Questions on a nanobody and a lipocalin family protein

The target is a lipocalin family protein from an uncultured Rikenella species, and the binder is a nanobody; residues are numbered sequentially along each chain shown.

Target sequence: MTWEVYKTYYADEEGSEWDDEYGVAAGCQSFLIITANGTGAMEDIDEGNKHTTSFTYEIESGYVTITDSYGDTERWTVKSLTDKGLVLESICGNETLAIYYKRIK

Starting nanobody, the first working design: QVQLVESGGGLVQAGGSLRLSCAASGYTFRIKNTGWYRQAPGKERELVAGIISIPGIRYYADSVKGRFTISRDNAKNTVYLQMNSLKPEDTAVYYCAAKESFLGRYDYWGQGTQVTVSS

In silico complex, binder last:
């Protein structure tokens, strides 16, 4: 399965909010690639320059834990999952990051 | 450990451009989130722009959208802030900060670089 970022949301600890649609508009594309064997990749394309990071993942009730190739882990809340859309969210105190994906494969 | 060094500040006329650099050294492969902050005299420090390494998410304060662009050169471990159409109200000390998680407190701060925009 391949997902493409179409929106992000960020809120800092002071309650300032930042919406960004630039990931899809300003010559930037970002993709999440998921395989059935617990591996995946994140791809970034910025003005024609491609950057790819491999990861492993585990799914638990309402969460996905992503482990990168350096062993760093991050747990994401699956805020929404449909046939066409995926929303991942991470919260630390008042700080919030949400990534909105549309399915393309 | 990581060290951050800002450069590229200076004096510029309104309408001009500057490019700030935040060069990182040390264990830079663990950095997940880099932000640019600014602080004018007598004001609180404010987030200007940020970049999250993967999946390449960028964010900007409303006051700089369309004028500033954040970018990253992974080969040089450097994050840039391209500042166009500068205004006197952009005058501040600009700091870069980085963290090893996507969220949470910044682990590393630079010493800052002065940007002064004359009318």

Structures and outcomes alike are computed here, and no affinity has been measured.

1. Assess whether the p.Pro55Tyr/p.Leu103Ile candidate is likely to gain or lose affinity for the target. In the working design, Pro55 sits in CDR2, where its backbone hydrogen-bonds to the target's Ser30 and its ring rests against Ile99. Leu103, in CDR3, nestles among the target's Ser90, Ile91, Cys92, Glu95, Thr96 and Leu97. Likely to lose affinity, by prediction. The model places this variant too uncertainly for its new contacts to be read. Tyrosine is much bulkier than proline, and isoleucine branches differently from leucine, so either could disturb a close fit; the pair cannot be separated. The working design stays as it was.

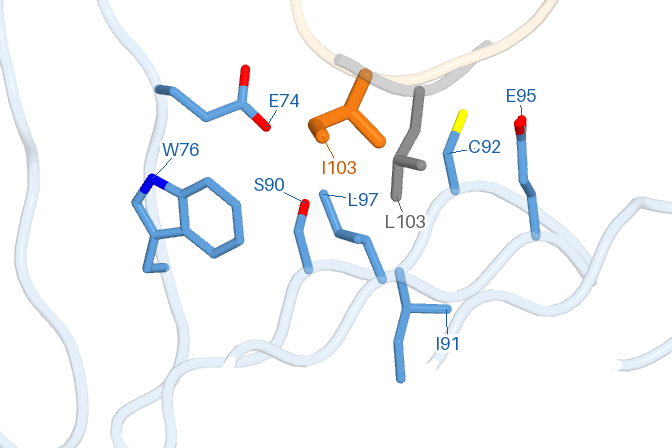
Close-up of p.Leu103Ile laid onto the earlier design's pose, with the old side chain in gray, the new one in orange and the target's Glu74, Trp76, Ser90, Ile91, Cys92, Glu95 and Leu97 in blue. Dashes in these pictures mark polar contacts in a single prediction; the text goes by what most predictions agree on, which may be fewer bonds.

2. I'm tempted to drop p.Lys99Val from the panel. Would that mean missing a binder with better predicted affinity? Lys99 is a CDR3 residue, and its positive charge forms a salt bridge with the target's Glu95. No, drop it; predicted binding declines. The variant's pose is again too unsure to give reliable contacts. The likely reason is simple: valine carries no charge, so it cannot pair with Glu95 as lysine does. Lys99 remains in the working design.

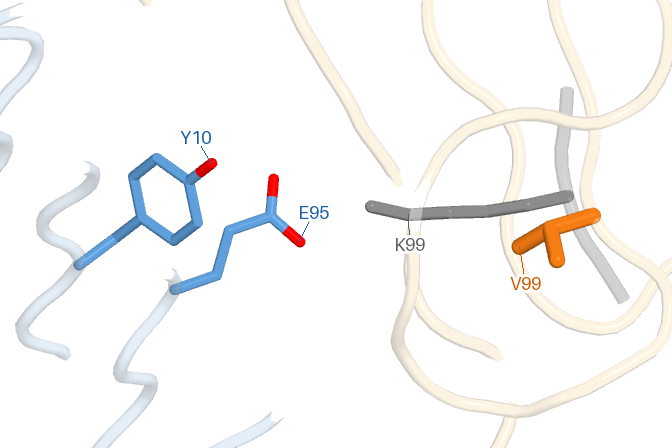
Close-up of p.Lys99Val with the target's Tyr10 and Glu95.

3. Phe29, in CDR1, lies against the target's Tyr70, while Leu103 in CDR3 still fills its place among Ser90, Ile91, Cys92, Glu95, Thr96 and Leu97. Does the p.Phe29Leu/p.Leu103Lys variant bind the target more tightly than the working design does? No, less tightly, according to the prediction. No trustworthy placement comes out of the model, so the new contacts are unknown. Lysine would bring a charge to a spot where leucine meets several nonpolar side chains, which is a plausible cost, but the leucine at 29 may contribute too. Neither edit is kept.

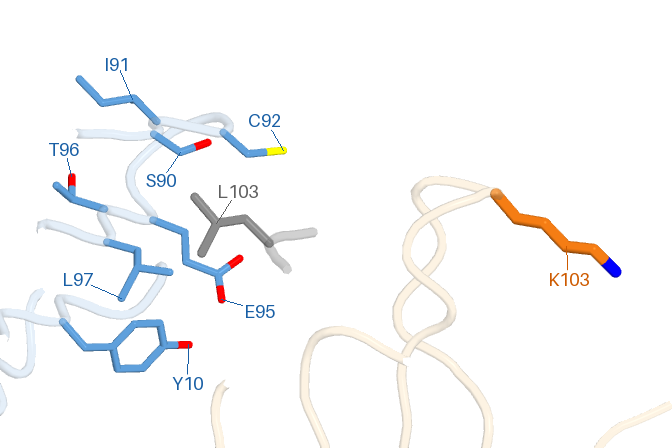
Close-up of p.Leu103Lys laid onto the earlier design's pose, with the target's Tyr10, Ser90, Ile91, Cys92, Glu95, Thr96 and Leu97.

4. Assess whether the p.Phe29Asp/p.Ser53His candidate is likely to gain or lose affinity for the target. Phe29 leans on the target's Tyr70, and Ser53, in CDR2, comes only marginally near Asp44. Likely to gain affinity, in the model's estimate. Asp29 stays against Tyr70 and adds a hydrogen bond to it, whereas His53 is as marginal to Asp44 as the serine was. Elsewhere, the backbone hydrogen bond from Pro55 to the target's Ser30 disappears. Aspartate can hydrogen-bond to a tyrosine where phenylalanine's side chain cannot, which may help, though the edits arrived together and the gain belongs to the pair. Both are carried forward into a new working design.

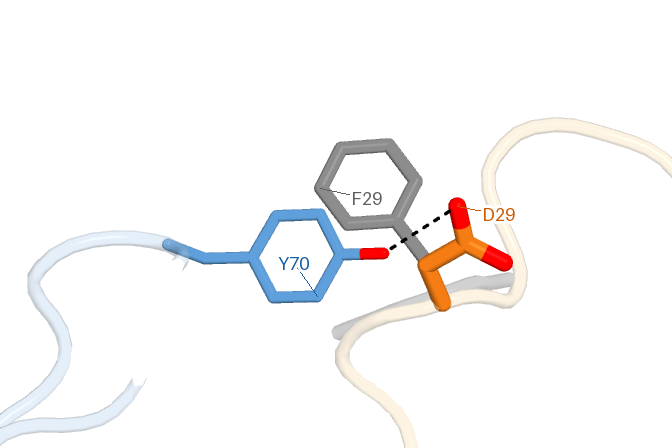
Close-up of p.Phe29Asp with the target's Tyr70.

5. I'm tempted to drop p.Lys99Arg from the panel. Would that mean missing a binder with better predicted affinity? Lys99 still holds its salt bridge with the target's Glu95. Yes, keep it; it is predicted to bind far better. Arg99 makes the same salt bridge, while two contacts elsewhere vanish: the one between Arg58 and the target's Asp46, and the backbone hydrogen bond from Tyr60 to Trp18. The listed contacts therefore do not explain so large a gain. One possibility is that arginine's broader charged group suits Glu95 better than lysine's does. Arg99 joins the working design.

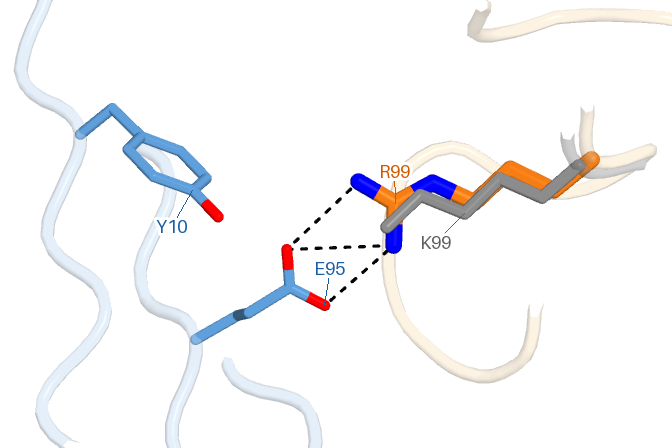
Close-up of p.Lys99Arg with the target's Tyr10 and Glu95.

6. In the updated working design, Leu103 touches the target's Tyr10, Ser90, Ile91, Cys92, Glu95 and Leu97. Does the p.Leu103Phe variant bind the target more tightly than the working design does? No, far less tightly, the computation suggests. Phe103 keeps Ser90, Cys92, Glu95 and Leu97 but gives up Tyr10 and Ile91. Phenylalanine is just as greasy as leucine, so the likelier trouble is size and shape: a flat, larger ring seems not to fit where the compact leucine does. Leu103 stays.

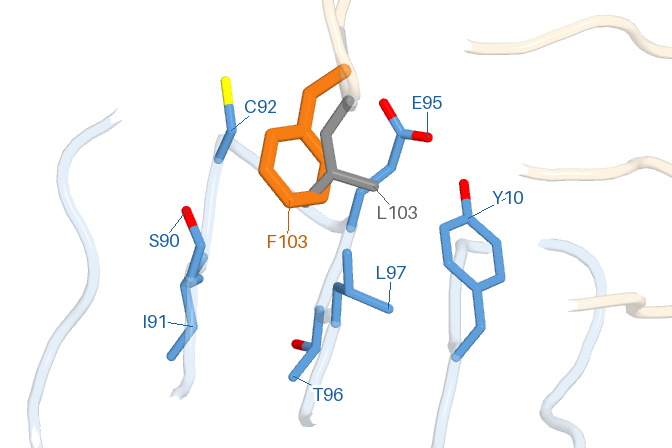
Close-up of p.Leu103Phe with the target's Tyr10, Ser90, Ile91, Cys92, Glu95, Thr96 and Leu97.

7. Assess whether the p.Tyr59Ile candidate is likely to gain or lose affinity for the target. Tyr59 lies at the end of CDR2 and rests against the target's Tyr10. Likely to lose affinity, and by a wide predicted margin. Ile59 still reaches Tyr10 and even adds Trp18, so the loss does not come from an empty space. Elsewhere, the binder's Glu44 now sits near the target's Glu14, two negative charges together. The isoleucine has no aromatic ring to set against Tyr10, which may be what costs it. The working design keeps Tyr59.

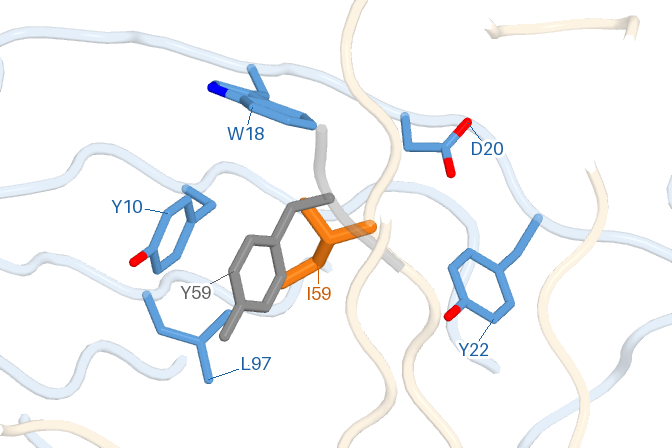
Close-up of p.Tyr59Ile with the target's Tyr10, Trp18, Asp20, Tyr22 and Leu97.

8. I'm tempted to drop p.Tyr59His from the panel. Would that mean missing a binder with better predicted affinity? The residue being replaced is the same CDR2 tyrosine, in contact with the target's Tyr10. No, it is predicted to bind about the same. His59 also lies against Tyr10, and the only other change noted is that the binder's Glu100 comes near the target's Asp72, another pairing of negatives. Histidine is smaller than tyrosine but still aromatic, which may be why it holds its ground. With no gain to carry forward, Tyr59 remains.

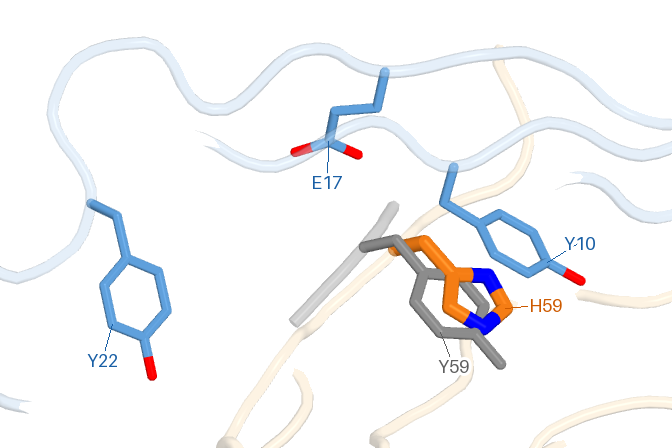
Close-up of p.Tyr59His with the target's Tyr10, Glu17 and Tyr22.

9. Arg30, in CDR1, forms a salt bridge with the target's Asp72 and also lies along Tyr70; Tyr59 keeps its contact with Tyr10. Does the p.Arg30Tyr/p.Tyr59Gln variant bind the target more tightly than the working design does? No, far less tightly, by prediction. Tyr30 has no lasting contact with the target, while Gln59 touches both Tyr10 and Trp18. Tyrosine lacks the positive charge that Asp72 attracts, and glutamine lacks an aromatic ring, so each edit could plausibly hurt. How the loss divides between them cannot be told. Both original residues stay.

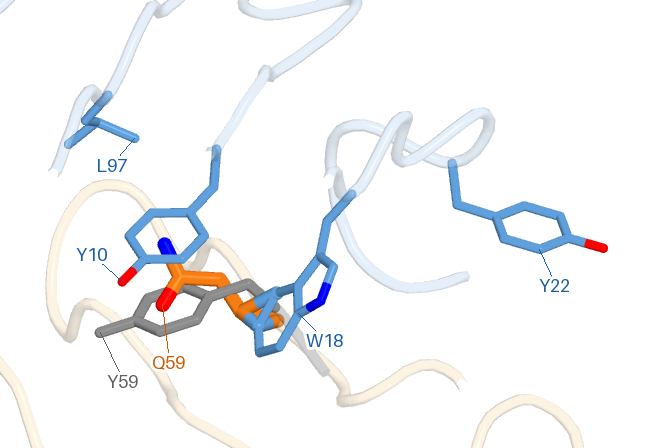
Close-up of p.Tyr59Gln with the target's Tyr10, Trp18, Tyr22 and Leu97.

10. Assess whether the p.Lys32Asn/p.Leu103Tyr candidate is likely to gain or lose affinity for the target. Lys32, in CDR1, forms salt bridges with the target's Asp68 and Asp72. Leu103 occupies its usual site beside Tyr10, Ser90, Ile91, Cys92, Glu95 and Leu97. Likely to lose affinity, with a large predicted drop. The modelled pose is too doubtful to say what either new residue touches. Asparagine is neutral and cannot replace lysine's salt bridges, and tyrosine is bulkier and more polar than leucine; both may matter, and the trial does not separate them. The working design is unchanged.

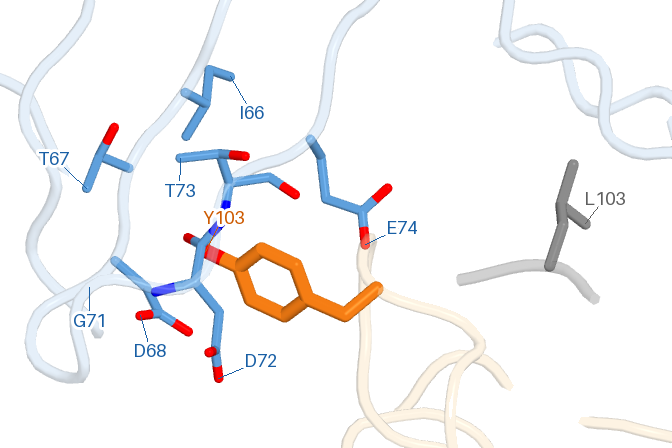
Close-up of p.Leu103Tyr laid onto the earlier design's pose, with the target's Ile66, Thr67, Asp68, Gly71, Asp72, Thr73 and Glu74.

11. I'm tempted to drop p.Phe102Met from the panel. Would that mean missing a binder with better predicted affinity? Phe102, in CDR3, sets its ring against the target's Glu74 and Trp76. No, drop it; predicted binding declines sharply. Met102 touches the same two residues, so a list of neighbors alone does not account for the result. What changes is the character of the side chain: methionine is nonpolar but not aromatic, and Trp76 may favor a ring as its partner. Phe102 is retained.

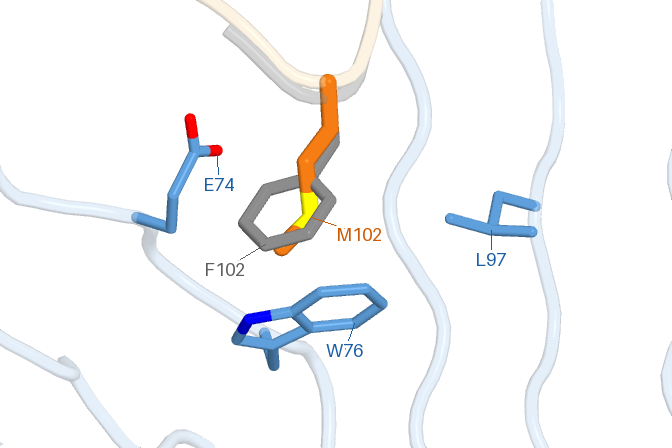
Close-up of p.Phe102Met with the target's Glu74, Trp76 and Leu97.

12. Arg58, in CDR2, now has only glancing contact with the target's Ala25, Cys28 and Asp46, while Leu103 is well surrounded by Tyr10, Ser90, Ile91, Cys92, Glu95 and Leu97. Does the p.Arg58Phe/p.Leu103Arg variant bind the target more tightly than the working design does? No, far less tightly, in the model's view. Phe58 settles against Ala25 and Cys28. Arg103 gains a salt bridge with Glu74 but loses Tyr10 and Ile91, and the binder's Arg72 picks up a salt bridge with Asp44. The added charge pairs evidently do not compensate, perhaps because a long charged chain suits leucine's site poorly. With two edits, that remains a guess, and neither is adopted.

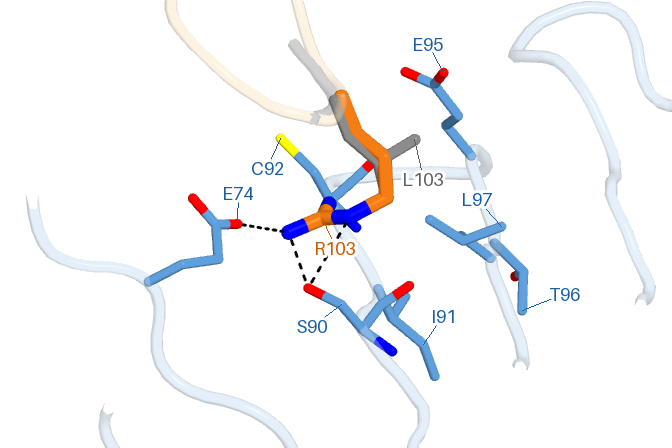
Close-up of p.Leu103Arg with the target's Glu74, Ser90, Ile91, Cys92, Glu95, Thr96 and Leu97.

13. Assess whether the p.Pro55Val candidate is likely to gain or lose affinity for the target. Pro55 has only light contact here, with the target's Ser30, Met42, Asp44, Ile99 and Tyr101. Likely to lose affinity, and heavily, the prediction says. Val55 makes firmer contact with Met42, yet its neighbors suffer: Ile54 no longer rests against Asp44, and Gly56 loses its backbone hydrogen bond to that same residue. Proline stiffens a backbone in a way valine does not, so the loop may be held less well. Pro55 stays in the working design.

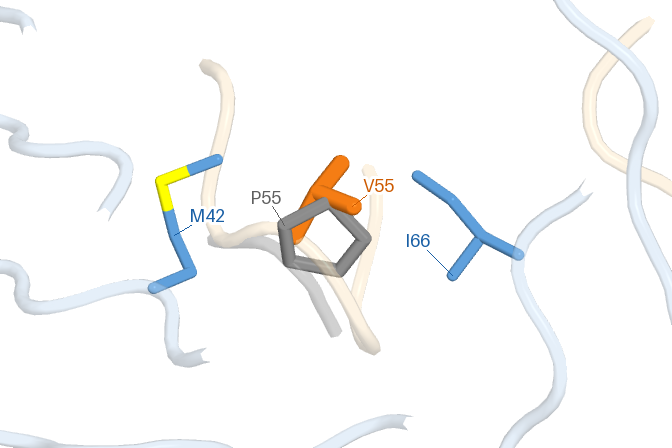
Close-up of p.Pro55Val, the old binder laid onto the new pose, with the target's Met42 and Ile66.

14. I'm tempted to drop p.Ile54Thr/p.Phe102Asn from the panel. Would that mean missing a binder with better predicted affinity? Ile54, in CDR2, lies against the target's Met42, Asp44, His51, Thr52 and Thr53, and Phe102 against Glu74 and Trp76. No, drop it; predicted binding falls a long way. Thr54 retains only Met42. Asn102 hydrogen-bonds to Glu74 but no longer covers Trp76, and Lys32 gains a salt bridge with Glu74. Both edits exchange a greasy side chain for a smaller polar one, a likely loss of nonpolar contact, though their shares are unknown. The original pair remains.

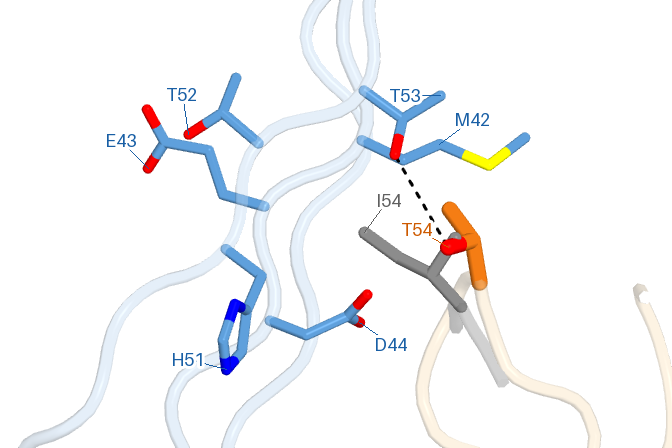
Close-up of p.Ile54Thr with the target's Met42, Glu43, Asp44, His51, Thr52 and Thr53.

15. Gly56, in CDR2, has no side chain to offer, but its backbone hydrogen-bonds to the target's Asp44. Does the p.Gly56Asp variant bind the target more tightly than the working design does? Yes, more tightly, by prediction. The backbone hydrogen bond to Asp44 survives, while the new side chain places its negative charge near that of Asp44. Two such charges would ordinarily repel each other, so the contacts do not explain the improvement, and it is best taken as an unexplained prediction. Asp56 is carried forward, giving a new working design.

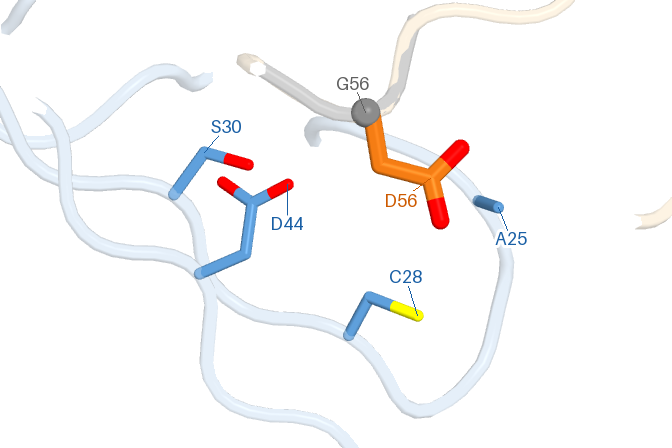
Close-up of p.Gly56Asp with the target's Ala25, Cys28, Ser30 and Asp44.

16. Assess whether the p.Glu100Leu candidate is likely to gain or lose affinity for the target. Glu100 is in CDR3 but has no lasting contact with the target. Likely neither; predicted affinity probably holds. Leu100 comes only faintly within reach of Asp72. Elsewhere, Ile54 gains contact with the target's Glu43, and Asp29 loses its hydrogen bond to Tyr70. A side chain that meets so little of the target before and after probably has little to say about binding. Glu100 stays.

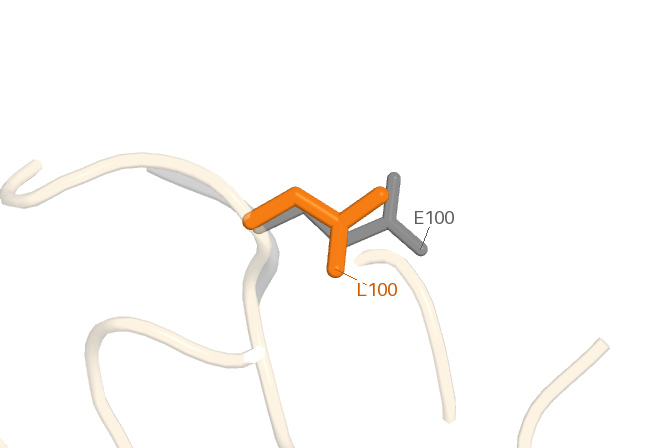
Close-up of p.Glu100Leu, with no target residue close enough to be drawn.

17. I'm tempted to drop p.Gly104Pro from the panel. Would that mean missing a binder with better predicted affinity? Gly104, in CDR3, hydrogen-bonds through its backbone to the target's Glu95. No, drop it; predicted binding declines greatly. The variant's modelled position is not reliable enough to show whether that bond survives. Glycine leaves the chain flexible and proline restricts it, so the loop may no longer take the shape it needs here. The working design keeps Gly104.

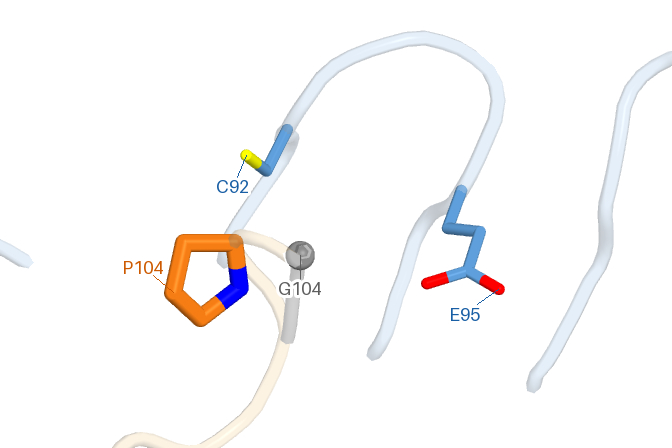
Close-up of p.Gly104Pro with the target's Cys92 and Glu95.

18. Two CDR2 isoleucines face the target's nonpolar surface: Ile52 touches Leu97, and Ile57 touches Thr8, Leu97 and Ile99. Does the p.Ile52Met/p.Ile57Leu variant bind the target more tightly than the working design does? No, less tightly, the computation indicates. Met52 still meets Leu97, but Leu57 keeps only Thr8 and Ile99, and Phe102 loses its own contact with Leu97. All the side chains involved are nonpolar, so the difference probably lies in shape rather than polarity. Which edit matters more is unresolved, and both isoleucines stay.

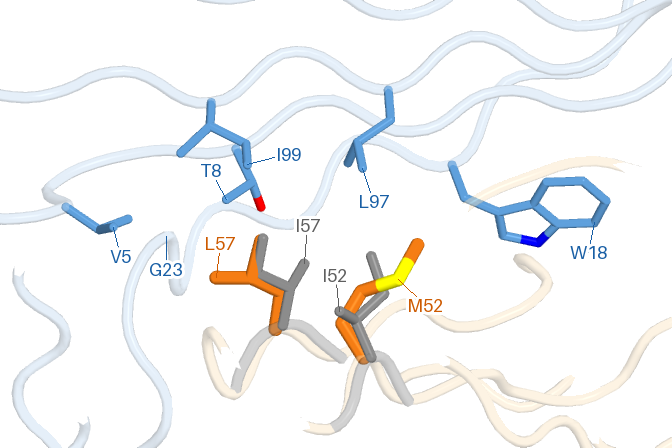
Close-up of p.Ile57Leu and p.Ile52Met with the target's Val5, Thr8, Trp18, Gly23, Leu97 and Ile99.

19. Assess whether the p.His53Thr candidate is likely to gain or lose affinity for the target. His53, which entered alongside Asp29, has only slight contact with the target's Asp44. Likely neither; predicted affinity probably holds. Thr53 grazes Asp44 and His51. Elsewhere, the binder's Glu46 comes near the target's Glu14, and Ile54 gains contact with Glu43. With such light contact either way, the side chain at 53 probably matters little. His53 stays.

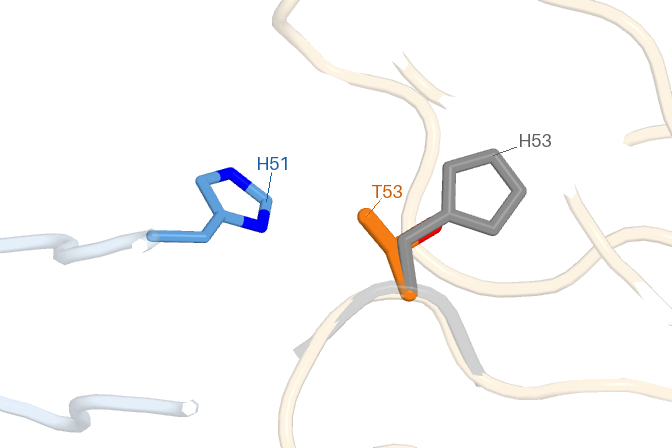
Close-up of p.His53Thr with the target's His51.

The best design overall is therefore the one carrying p.Phe29Asp/p.Ser53His/p.Gly56Asp/p.Lys99Arg, which is predicted to bind far better than the starting nanobody.

Final sequence: QVQLVESGGGLVQAGGSLRLSCAASGYTDRIKNTGWYRQAPGKERELVAGIIHIPDIRYYADSVKGRFTISRDNAKNTVYLQMNSLKPEDTAVYYCAARESFLGRYDYWGQGTQVTVSS

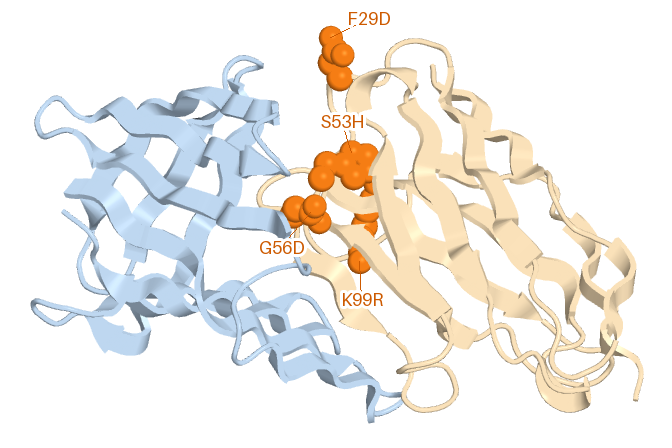
The whole final complex, with the target in pale blue, the binder in pale orange and the side chains that differ from the start as orange spheres.

What does this target want from a binder? The predictions favor a nonpolar core in CDR3 flanked by positive charges. At 103 they favor leucine: every replacement tried there did worse, although only phenylalanine was tried alone. At 102 they favor an aromatic ring against Trp76; methionine alone lost heavily, and asparagine lost as part of a pair. At 99 a positive charge facing Glu95 is favored, arginine well above lysine, with valine below both. Gly104 is best left alone, since proline there did far worse.

In CDR1, Arg30 and Lys32 face the acidic Asp68 and Asp72, so positive side chains make sense, though each was replaced only alongside another edit. Asp29 came in with His53. Because threonine later did as well as histidine at 53, Asp29 looks the likelier source of that gain, without proof.

In CDR2, the predictions favor nonpolar side chains at 52, 54 and 57, with isoleucine the safe choice, though these too were tested only in pairs. Proline is favored at 55, and an aromatic residue at 59, where histidine matches tyrosine and isoleucine does not. Aspartate at 56 is favored for reasons the contacts leave open. Positions 53 and 100 appear tolerant.

What to avoid, then, is a bulky or charged side chain in place of Leu103, the loss of positive charge opposite the target's acidic residues, and the loss of aromatic rings at 59 and 102. A new salt bridge or an extra neighbor is no guarantee: several candidates gained one and were still predicted to bind worse.